# Designing a minibinder against a Flammeovirga terminase-related protein

The target was a phage terminase small subunit-related protein from an unclassified Flammeovirga.

Target sequence: MGIRANNKEKNEYAYLLFMQNKKEKEICENVGISQPTLRKWKTDGNWEEKRASQAMSIDTILSKSLLKINEMLDGDDFNADAFSKAISQLKHLKAGNNIKIDDVIRIFLKFSNYLQSEALKDDTVDEQVMKKITQYQDRYIQHLINKDNDL

Starting binder: NREEEARRARRKIISLRVQIDALLMRYLIVLFGGDDDDEDDQKELDEIYKEIISLAEEMMRYKKRYRRLRQ

Modelled complex:
Amino acid sequence: MGIRANNKEKNEYAYLLFMQNKKEKEICENVGISQPTLRKWKTDGNWEEKRASQAMSIDTILSKSLLKINEMLDGDDFNADAFSKAISQLKHLKAGNNIKIDDVIRIFLKFSNYLQSEALKDDTVDEQVMKKITQYQDRYIQHLINKDNDL
Amino acid sequence: NREEEARRARRKIISLRVQIDALLMRYLIVLFGGDDDDEDDQKELDEIYKEIISLAEEMMRYKKRYRRLRQ
């Protein structure tokens, strides 16, 4: 019972590290297993497919949260409690997952493209306003990329 | 006149929305790109959040004004 339970515990720990996108060498060192053992567990458990499915779920949750925020801002009434709840969902998503900055930028650009499409249906919004929105978004992303390179 | 006031209110609504969208972008980048244990990052998140709330409430006041002017 004890030796097999210990290997189950190692399997569970390796899976957790794999879901955090740790490299195979790091997983093996931290868990105390060989690379062949890790590869067998990845294959037997379909770990690559499960990680890809979770990443897609993260994109869906983030996109839904951004759409909800947009609905609050487009509406006639602003509810600060509902906004706080949407922000809390984003914080929980960060706390439970290893999200890369590139994924955040990609999802925000999808959100921005949706907003631009909806704004073009509003005949009181001209092209110059939409162009400036895009320029400031691009400048801010570039600023953050340069800040990361300086560190 | 009323038409000029309505156009000014609409431009203010658009300006406030642009500011809110820029702050949302900063918020997301600090949240996902920053360190949860960094006190300066957490302070920046709190400051951005508060500013978004303030601007959103101001934007709603201009939306109400715009609707009245269009009646």

All structures and changes in binding described here were predicted, not measured.

## Arg17 and the target's acidic loop

The first variant was Arg17Lys+Tyr27Glu+Arg67Gly. The binder's Arg17 had hydrogen-bonded to target Asn70, rested on Leu73 and formed a salt bridge with Asp74. Tyr27 had touched target Ile87, and Arg67 had paired with target Asp76. Carrying these mutations, the binder was predicted to attach less firmly. Lys17 kept the hydrogen bond and packing, but both salt bridges vanished and Glu27 only grazed Ile87. Any of these losses could have contributed.

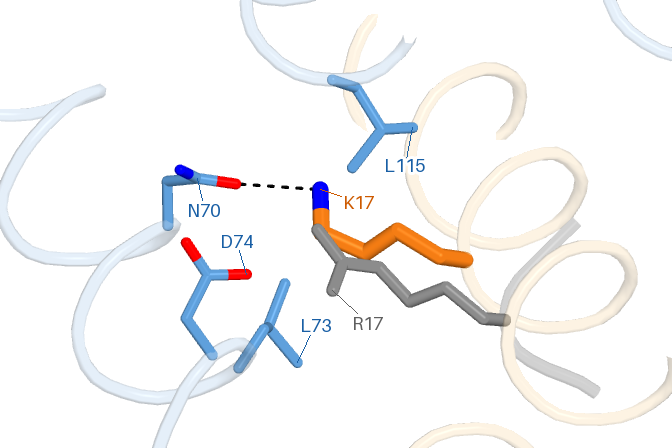
Arg17Lys beside target Asn70, Leu73 and Asp74, with the old side chain gray, the new one orange and target residues blue. In every panel, a dashed line is a polar contact in that particular model; a bond that most other predictions lack is treated as absent in the text.

Arg17Gln+Val18Ala+Tyr27Met revisited two of those positions and shortened Val18, which lay against target Ile133. This mutant was expected to bind far less avidly than the incumbent, the best design so far. It could not be placed reliably on the target, so lost charge and packing were only possible explanations.

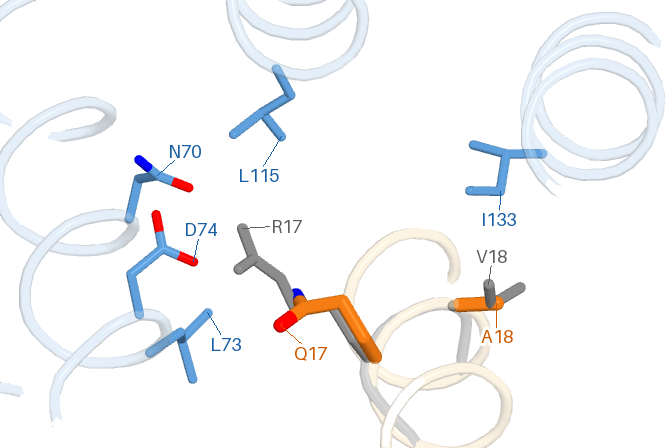
Arg17Gln+Val18Ala laid onto the earlier design's pose, near target Asn70, Asp74 and Ile133.

Gln19Glu+Met60Ser changed a glutamine with no lasting contact and a methionine nestled against target Leu73 and the loop residues Asp76, Asp77 and Phe78. In the model, the pair seemed to leave complex formation about unchanged. Ser60 hydrogen-bonded to the Asp76 backbone and binder Glu57 settled against Phe78, perhaps offsetting the lost packing. Glu19 stayed unengaged.

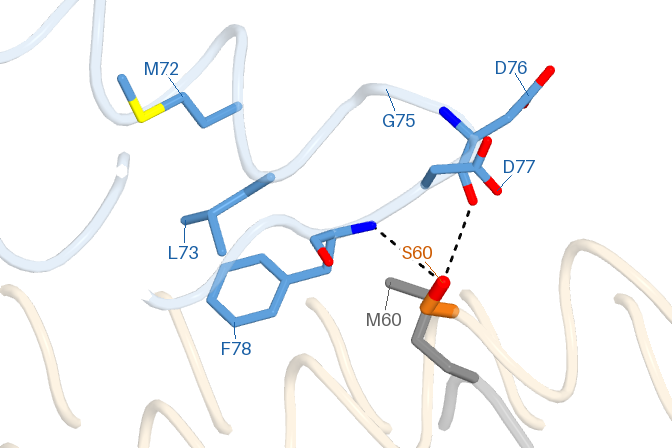
Met60Ser beside target Leu73, Asp76, Asp77 and Phe78.

## The end of the first helix and the face of the second

Phe32Leu+Tyr49Leu replaced two aromatics. Phe32, near the end of the first helix, had touched target Leu93, Lys94, Ile99 and Val104, while Tyr49, on the second, had covered target Phe83, Ser84 and Ile87. Predicted binding was essentially unaffected. In a shifted pose, Leu32 held Leu93 and Leu49 held Phe83 and Ile87, suggesting that neither ring was indispensable.

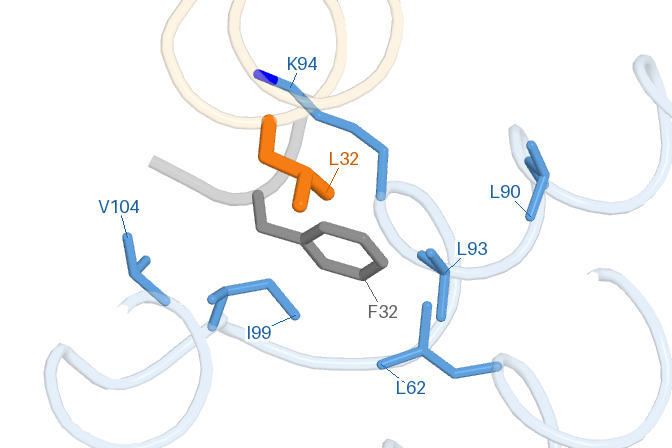
Phe32Leu among target Leu93, Lys94, Ile99 and Val104.

Phe32Tyr+Lys63Glu added a hydroxyl to the same phenylalanine and reversed the charge of Lys63, which had hydrogen-bonded to the target backbone at Leu73, Asp74 and Gly75. Benchmarked against the incumbent, it ranked far lower for predicted binding. No dependable pose emerged. Glutamate cannot donate hydrogen bonds to backbone carbonyls and may have been repelled by nearby aspartates, though the tyrosine could also have hurt.

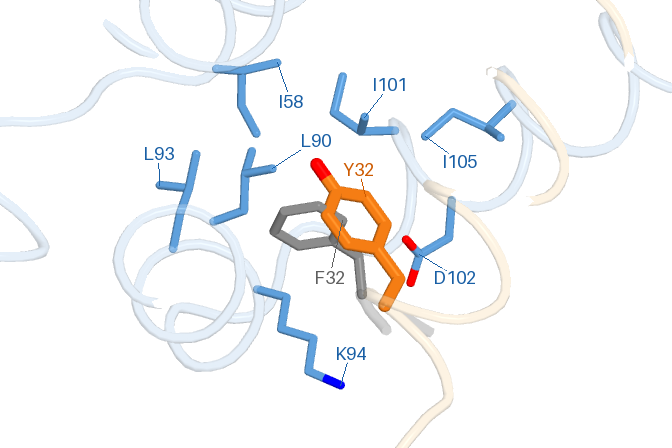
Phe32Tyr near target Leu90, Leu93 and Lys94.

Arg10Met+Phe32Ile swapped that ring for a branched side chain and removed Arg10, which had a salt bridge to target Asp122 and a hydrogen bond to Thr124. Binding was expected to decrease. The binder's placement was again uncertain, leaving no contacts to explain the drop.

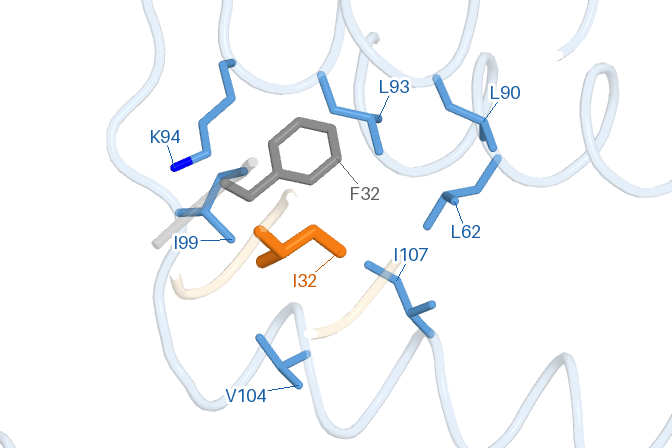
Phe32Ile near target Leu93, Lys94, Ile99 and Val104.

Tyr49Leu+Met60Ser combined two earlier mutations, replacing the tyrosine over target Phe83 and Ile87 and the methionine against the acidic loop. With both, the binder was predicted to attach more firmly, and this variant became the incumbent. Leu49 kept those two hydrophobic partners, Ser60 bonded to the target's Asp76 backbone, and binder Glu57 met target Phe78. A small polar residue plausibly suited the loop's edge, but each mutation had also appeared in a neutral variant, so neither earned sole credit.

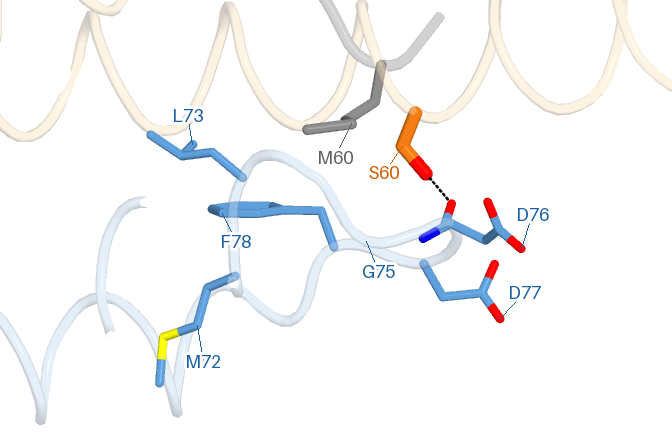
Met60Ser alongside target Gly75, Asp76, Asp77 and Phe78.

## Along the first helix

Ile20His+Gly34Leu altered an isoleucine resting on target Leu73 and a loop glycine whose backbone bonded to target Lys94. The mutant was expected to bind less avidly. His20 reached both Leu73 and target Phe83, and Leu34 kept the backbone bond. However, binder Leu49 lost Phe83 and binder Asp36 lost its salt bridge to Lys94. A polar ring may have fitted this hydrophobic patch poorly.

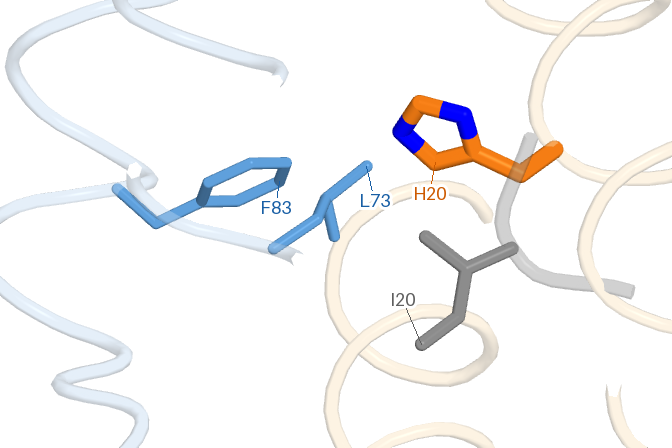
Ile20His with target Leu73 and Phe83.

Ala9Val+Asp21Ser+Ala22Ile changed first-helix residues that had no persistent target contact. Modelled complex formation seemed about the same. None of the replacements engaged the target either, which probably explained the indifference.

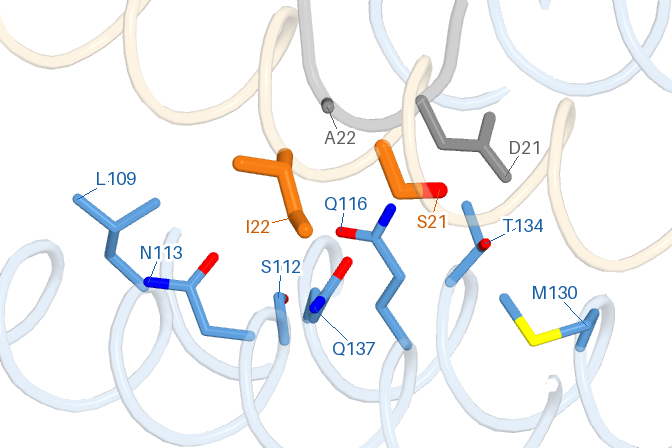
Asp21Ser+Ala22Ile with target Ser112, Gln116, Met130 and Gln137.

Arg17Trp+Lys63Thr replaced the two basic residues that gripped the target around Leu73 and Asp74. Predicted binding was much worse, and no trustworthy pose was found. Tryptophan cannot form a salt bridge, and threonine was probably too short to reach the backbone that lysine had held.

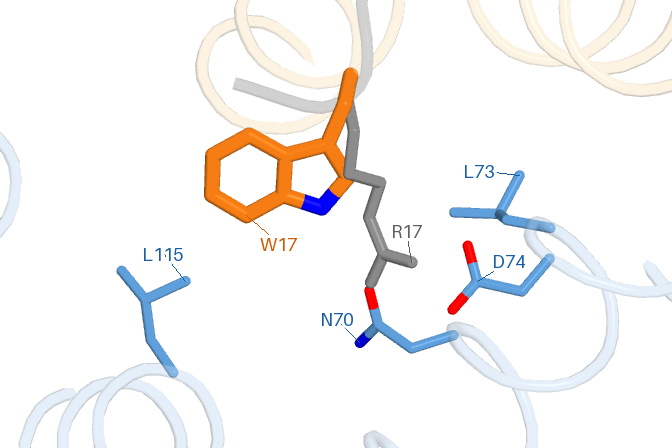
Arg17Trp beside target Asn70, Leu73 and Asp74.

Met25Leu+Leu31Met exchanged similar side chains. Met25 had touched target Phe108, while Leu31 had lain against target Leu90 and Lys91, its backbone bonded to Lys94. The variant ranked about level with the incumbent for predicted binding. Both replacements kept those contacts, suggesting that either hydrophobic shape could serve.

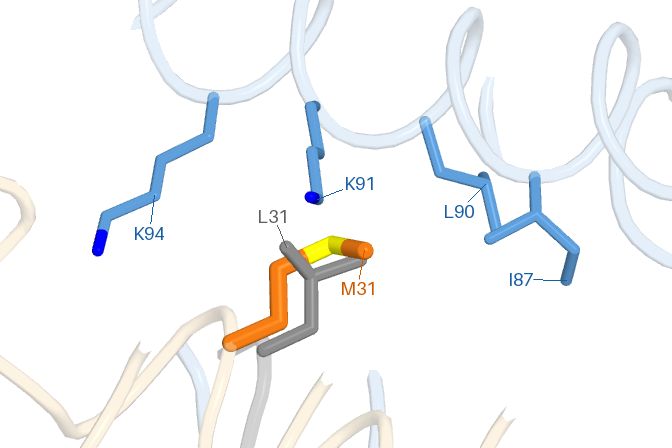
Leu31Met beside target Leu90, Lys91 and Lys94.

Next came Val18Gly+Ala22Ile+Phe32Leu. In the incumbent, Val18 touched target Val129, Ala22 had no regular partner, and Phe32 met target Leu62, Lys94, Ile99 and Val104. Binding was expected to increase greatly, and all three mutations were carried forward.

The pose shifted. Gly18 only brushed Val129, while Ile22 settled among target Val129, Lys132, Ile133 and Tyr136. Leu32 touched target Ile99 and Ile107 and bonded through its backbone to Lys94. Elsewhere, binder Arg10 gained a hydrogen bond to the target's Asp122 backbone, Arg17 gained one to target Tyr114, and Asp21 met target Leu115. Ile22 and Leu32 had each appeared in neutral variants that retained Val18, so clearing position 18 may have let the helix reseat, although no variant tested that alone.

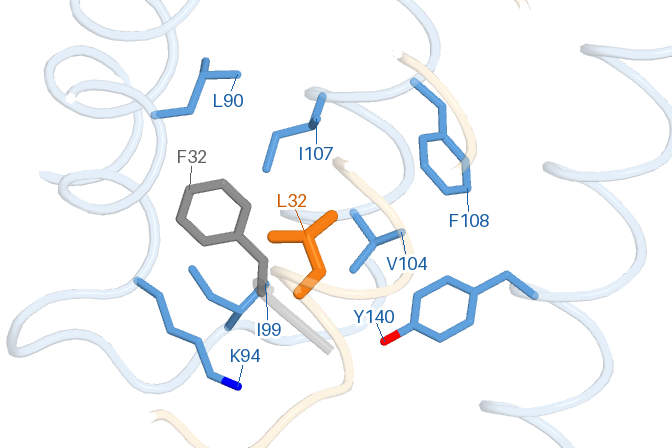
Phe32Leu among target Lys94, Ile99, Val104 and Ile107.

## Position 21 and target Leu115

Asp21Ser+Val30Thr shortened the aspartate now resting on target Leu115 and changed a valine without a steady partner. The binder was predicted to attach far less firmly. Neither new residue held a contact, and the recently gained hydrogen bonds from binder Arg10 and Arg17 disappeared. Serine had been tolerated at position 21 earlier, so the new pose may have made this site more demanding.

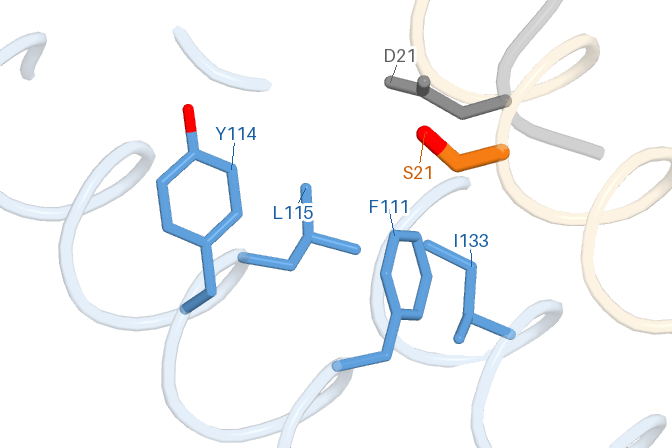
Asp21Ser near target Phe111, Tyr114 and Leu115.

Asp21Ser+Asp37Gly paired the same change beside Leu115 with one at an unengaged binder loop residue. This mutant was expected to bind far less avidly. Ser21 merely skimmed target Phe111, Leu115 and Ile133, and the same hydrogen bonds were lost, pointing toward the shared mutation.

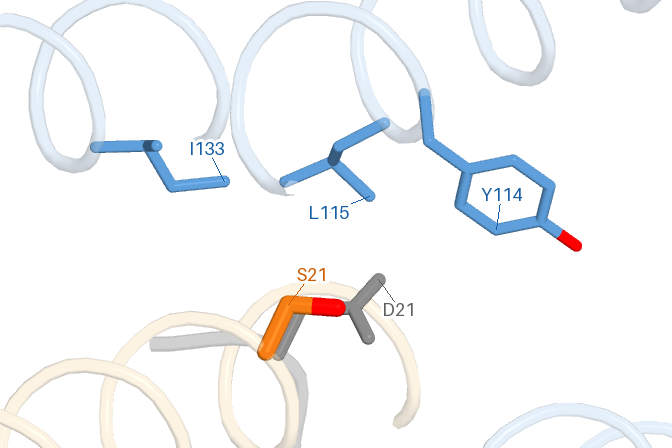
Asp21Ser with target Tyr114, Leu115 and Ile133.

In Gln19Glu+Asp21Ser+Arg70Lys, only the aspartate had been in regular contact with the target. Relative to the incumbent, the trio seemed to disfavor modelled complex formation. Ser21 again made only glancing contacts, binder Arg17 lost target Tyr114, and Ile22 slipped off target Val129 and Ile133. Asp21 may thus have helped seat its neighbors.

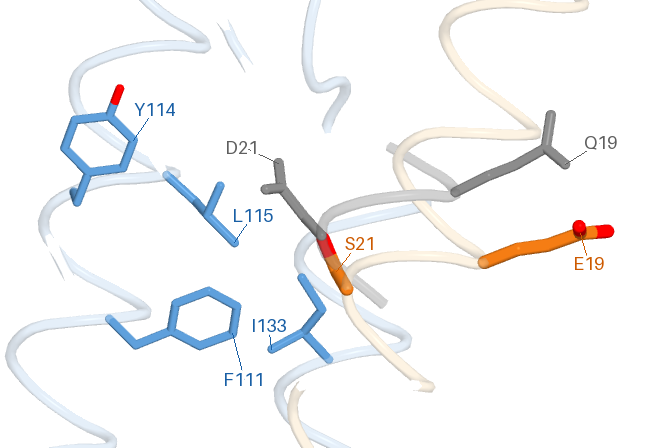
Gln19Glu+Asp21Ser near target Phe111, Tyr114 and Leu115.

## The hydrophobic face and its polar edges

Gly18Leu+Ile29Ala+Leu32Phe added bulk beside target Val129, trimmed an isoleucine lying on target Phe108, Tyr136 and Tyr140, and restored the ring where Leu32 met target Ile99 and Ile107. Predicted binding was much worse. The binder moved: Leu18 met target Ile133, Ala29 touched only target Leu144, and Phe32 regained its former partners. Binder Ile22 lost Val129, suggesting that the redistributed bulk had undone the incumbent's fit.

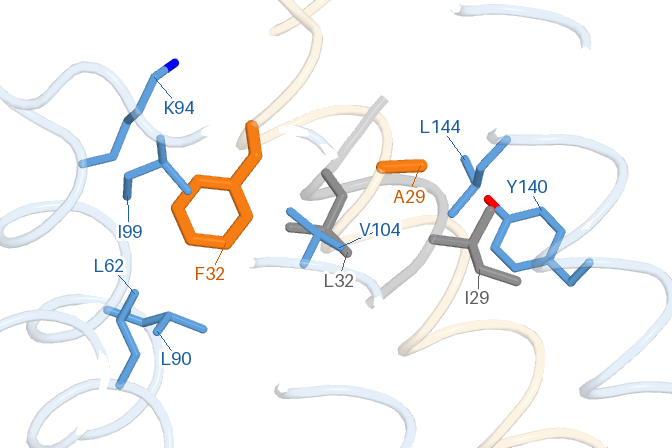
Ile29Ala+Leu32Phe with target Lys94, Ile99, Tyr140 and Leu144.

Gly18Leu+Ile22Ala+Lys63Arg changed both residues facing target Val129, plus the lysine bonded to the target's Leu73 and Asp74 backbone. It ranked far below the incumbent for predicted binding. Arg63 still found backbone partners, at target Asp74 and Gly75, but the pose shifted, Leu18 hardly reached Val129 and Ala22 held nothing. Losing the small-then-large arrangement at positions 18 and 22 seemed the likelier cause.

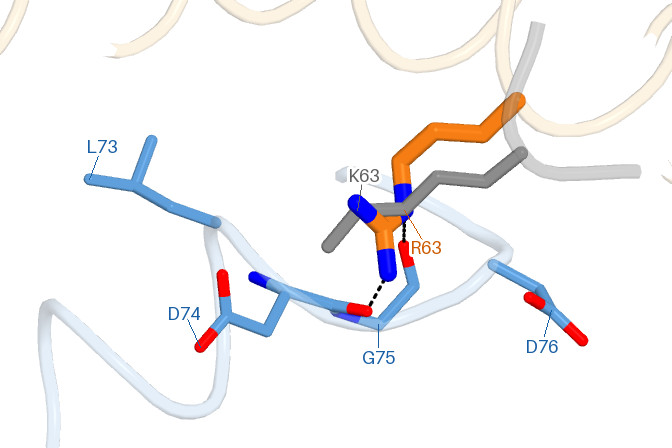
Lys63Arg beside target Leu73, Asp74, Gly75 and Asp76.

Tyr27Leu+Leu31Val+Lys64Glu altered a tyrosine on target Ile87 and Leu90, a leucine on target Leu90 and Lys91, and a lysine paired with target Asp77. Binding was expected to decrease sharply. Leu27 kept only Ile87, Val31 kept its packing but lost the backbone bond to target Lys94, and Glu64 had no partner. Shorter side chains and an acid facing the acidic loop could both have been costly.

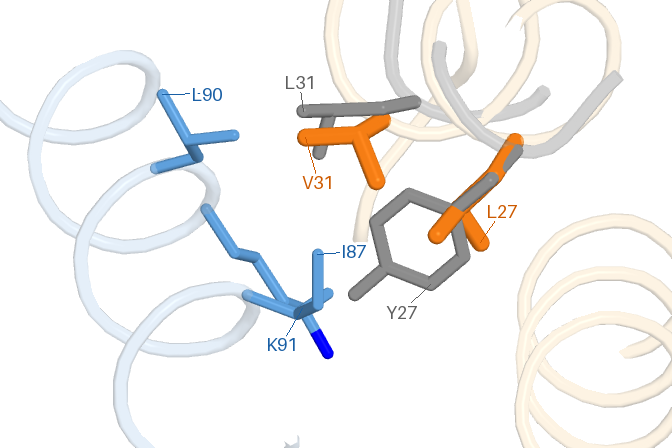
Tyr27Leu+Leu31Val beside target Ile87, Leu90 and Lys91.

Asp21Ser+Arg70Lys changed the aspartate on target Leu115 and an unengaged arginine near the binder's end. The binder was predicted to attach far less firmly. Ser21 only grazed target Phe111 and Leu115, Lys70 stayed free, and binder Arg10 lost target Asp122. The drop had been milder with Gln19Glu included, though no direct contact from position 19 explained why.

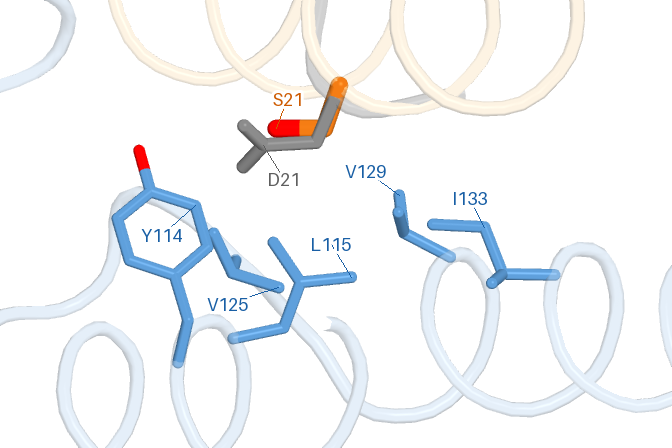
Asp21Ser near target Tyr114, Leu115 and Val129.

## What this target wants from a binder

The overall best design carried Val18Gly+Ala22Ile+Phe32Leu+Tyr49Leu+Met60Ser. It had a confidently modelled interface and ranked far above the start for predicted binding.

Final binder: NREEEARRARRKIISLRGQIDILLMRYLIVLLGGDDDDEDDQKELDEILKEIISLAEEMSRYKKRYRRLRQ

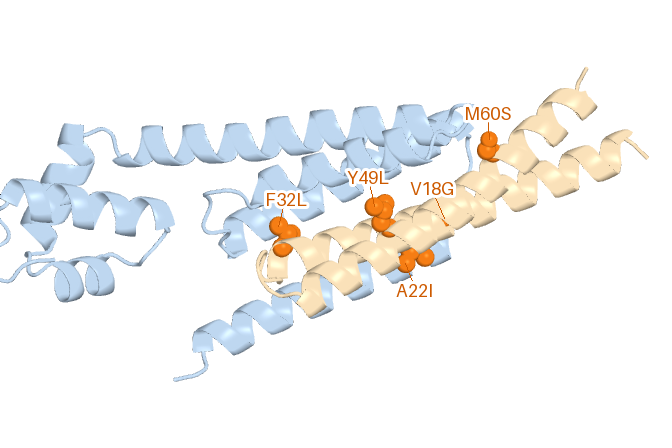
The final complex, with the target pale blue, the binder pale orange and side chains that differ from the start as orange spheres.

The predictions favored a broad hydrophobic face with carefully placed bulk. On the binder's first helix, that meant a tiny residue at 18 together with isoleucine at 22, against target Val129, Ile133 and Tyr136. Substantial side chains at 24, 25, 27, 28, 29 and 31 covered the target around Leu90, Phe108 and Phe111, with leucine at 32 beside target Ile99. On the second helix, Leu49, Ile52 and Ile53 gathered around target Phe83.

At the edges, the predictions favored positive charges and hydrogen-bond donors. Binder Arg17, Ser60, Lys63, Lys64 and Arg67 held the target's acidic stretch from Asp74 to Asp77, and Arg10 reached target Asp122.

Since mutations always came in groups, the warnings were inferences. The predictions favored avoiding acids at binder positions 63 and 64, replacements for Arg17, histidine at 20 and shorter side chains at 27 and 29. In the final pose, they also favored keeping bulk away from position 18 and retaining aspartate, rather than serine, at 21.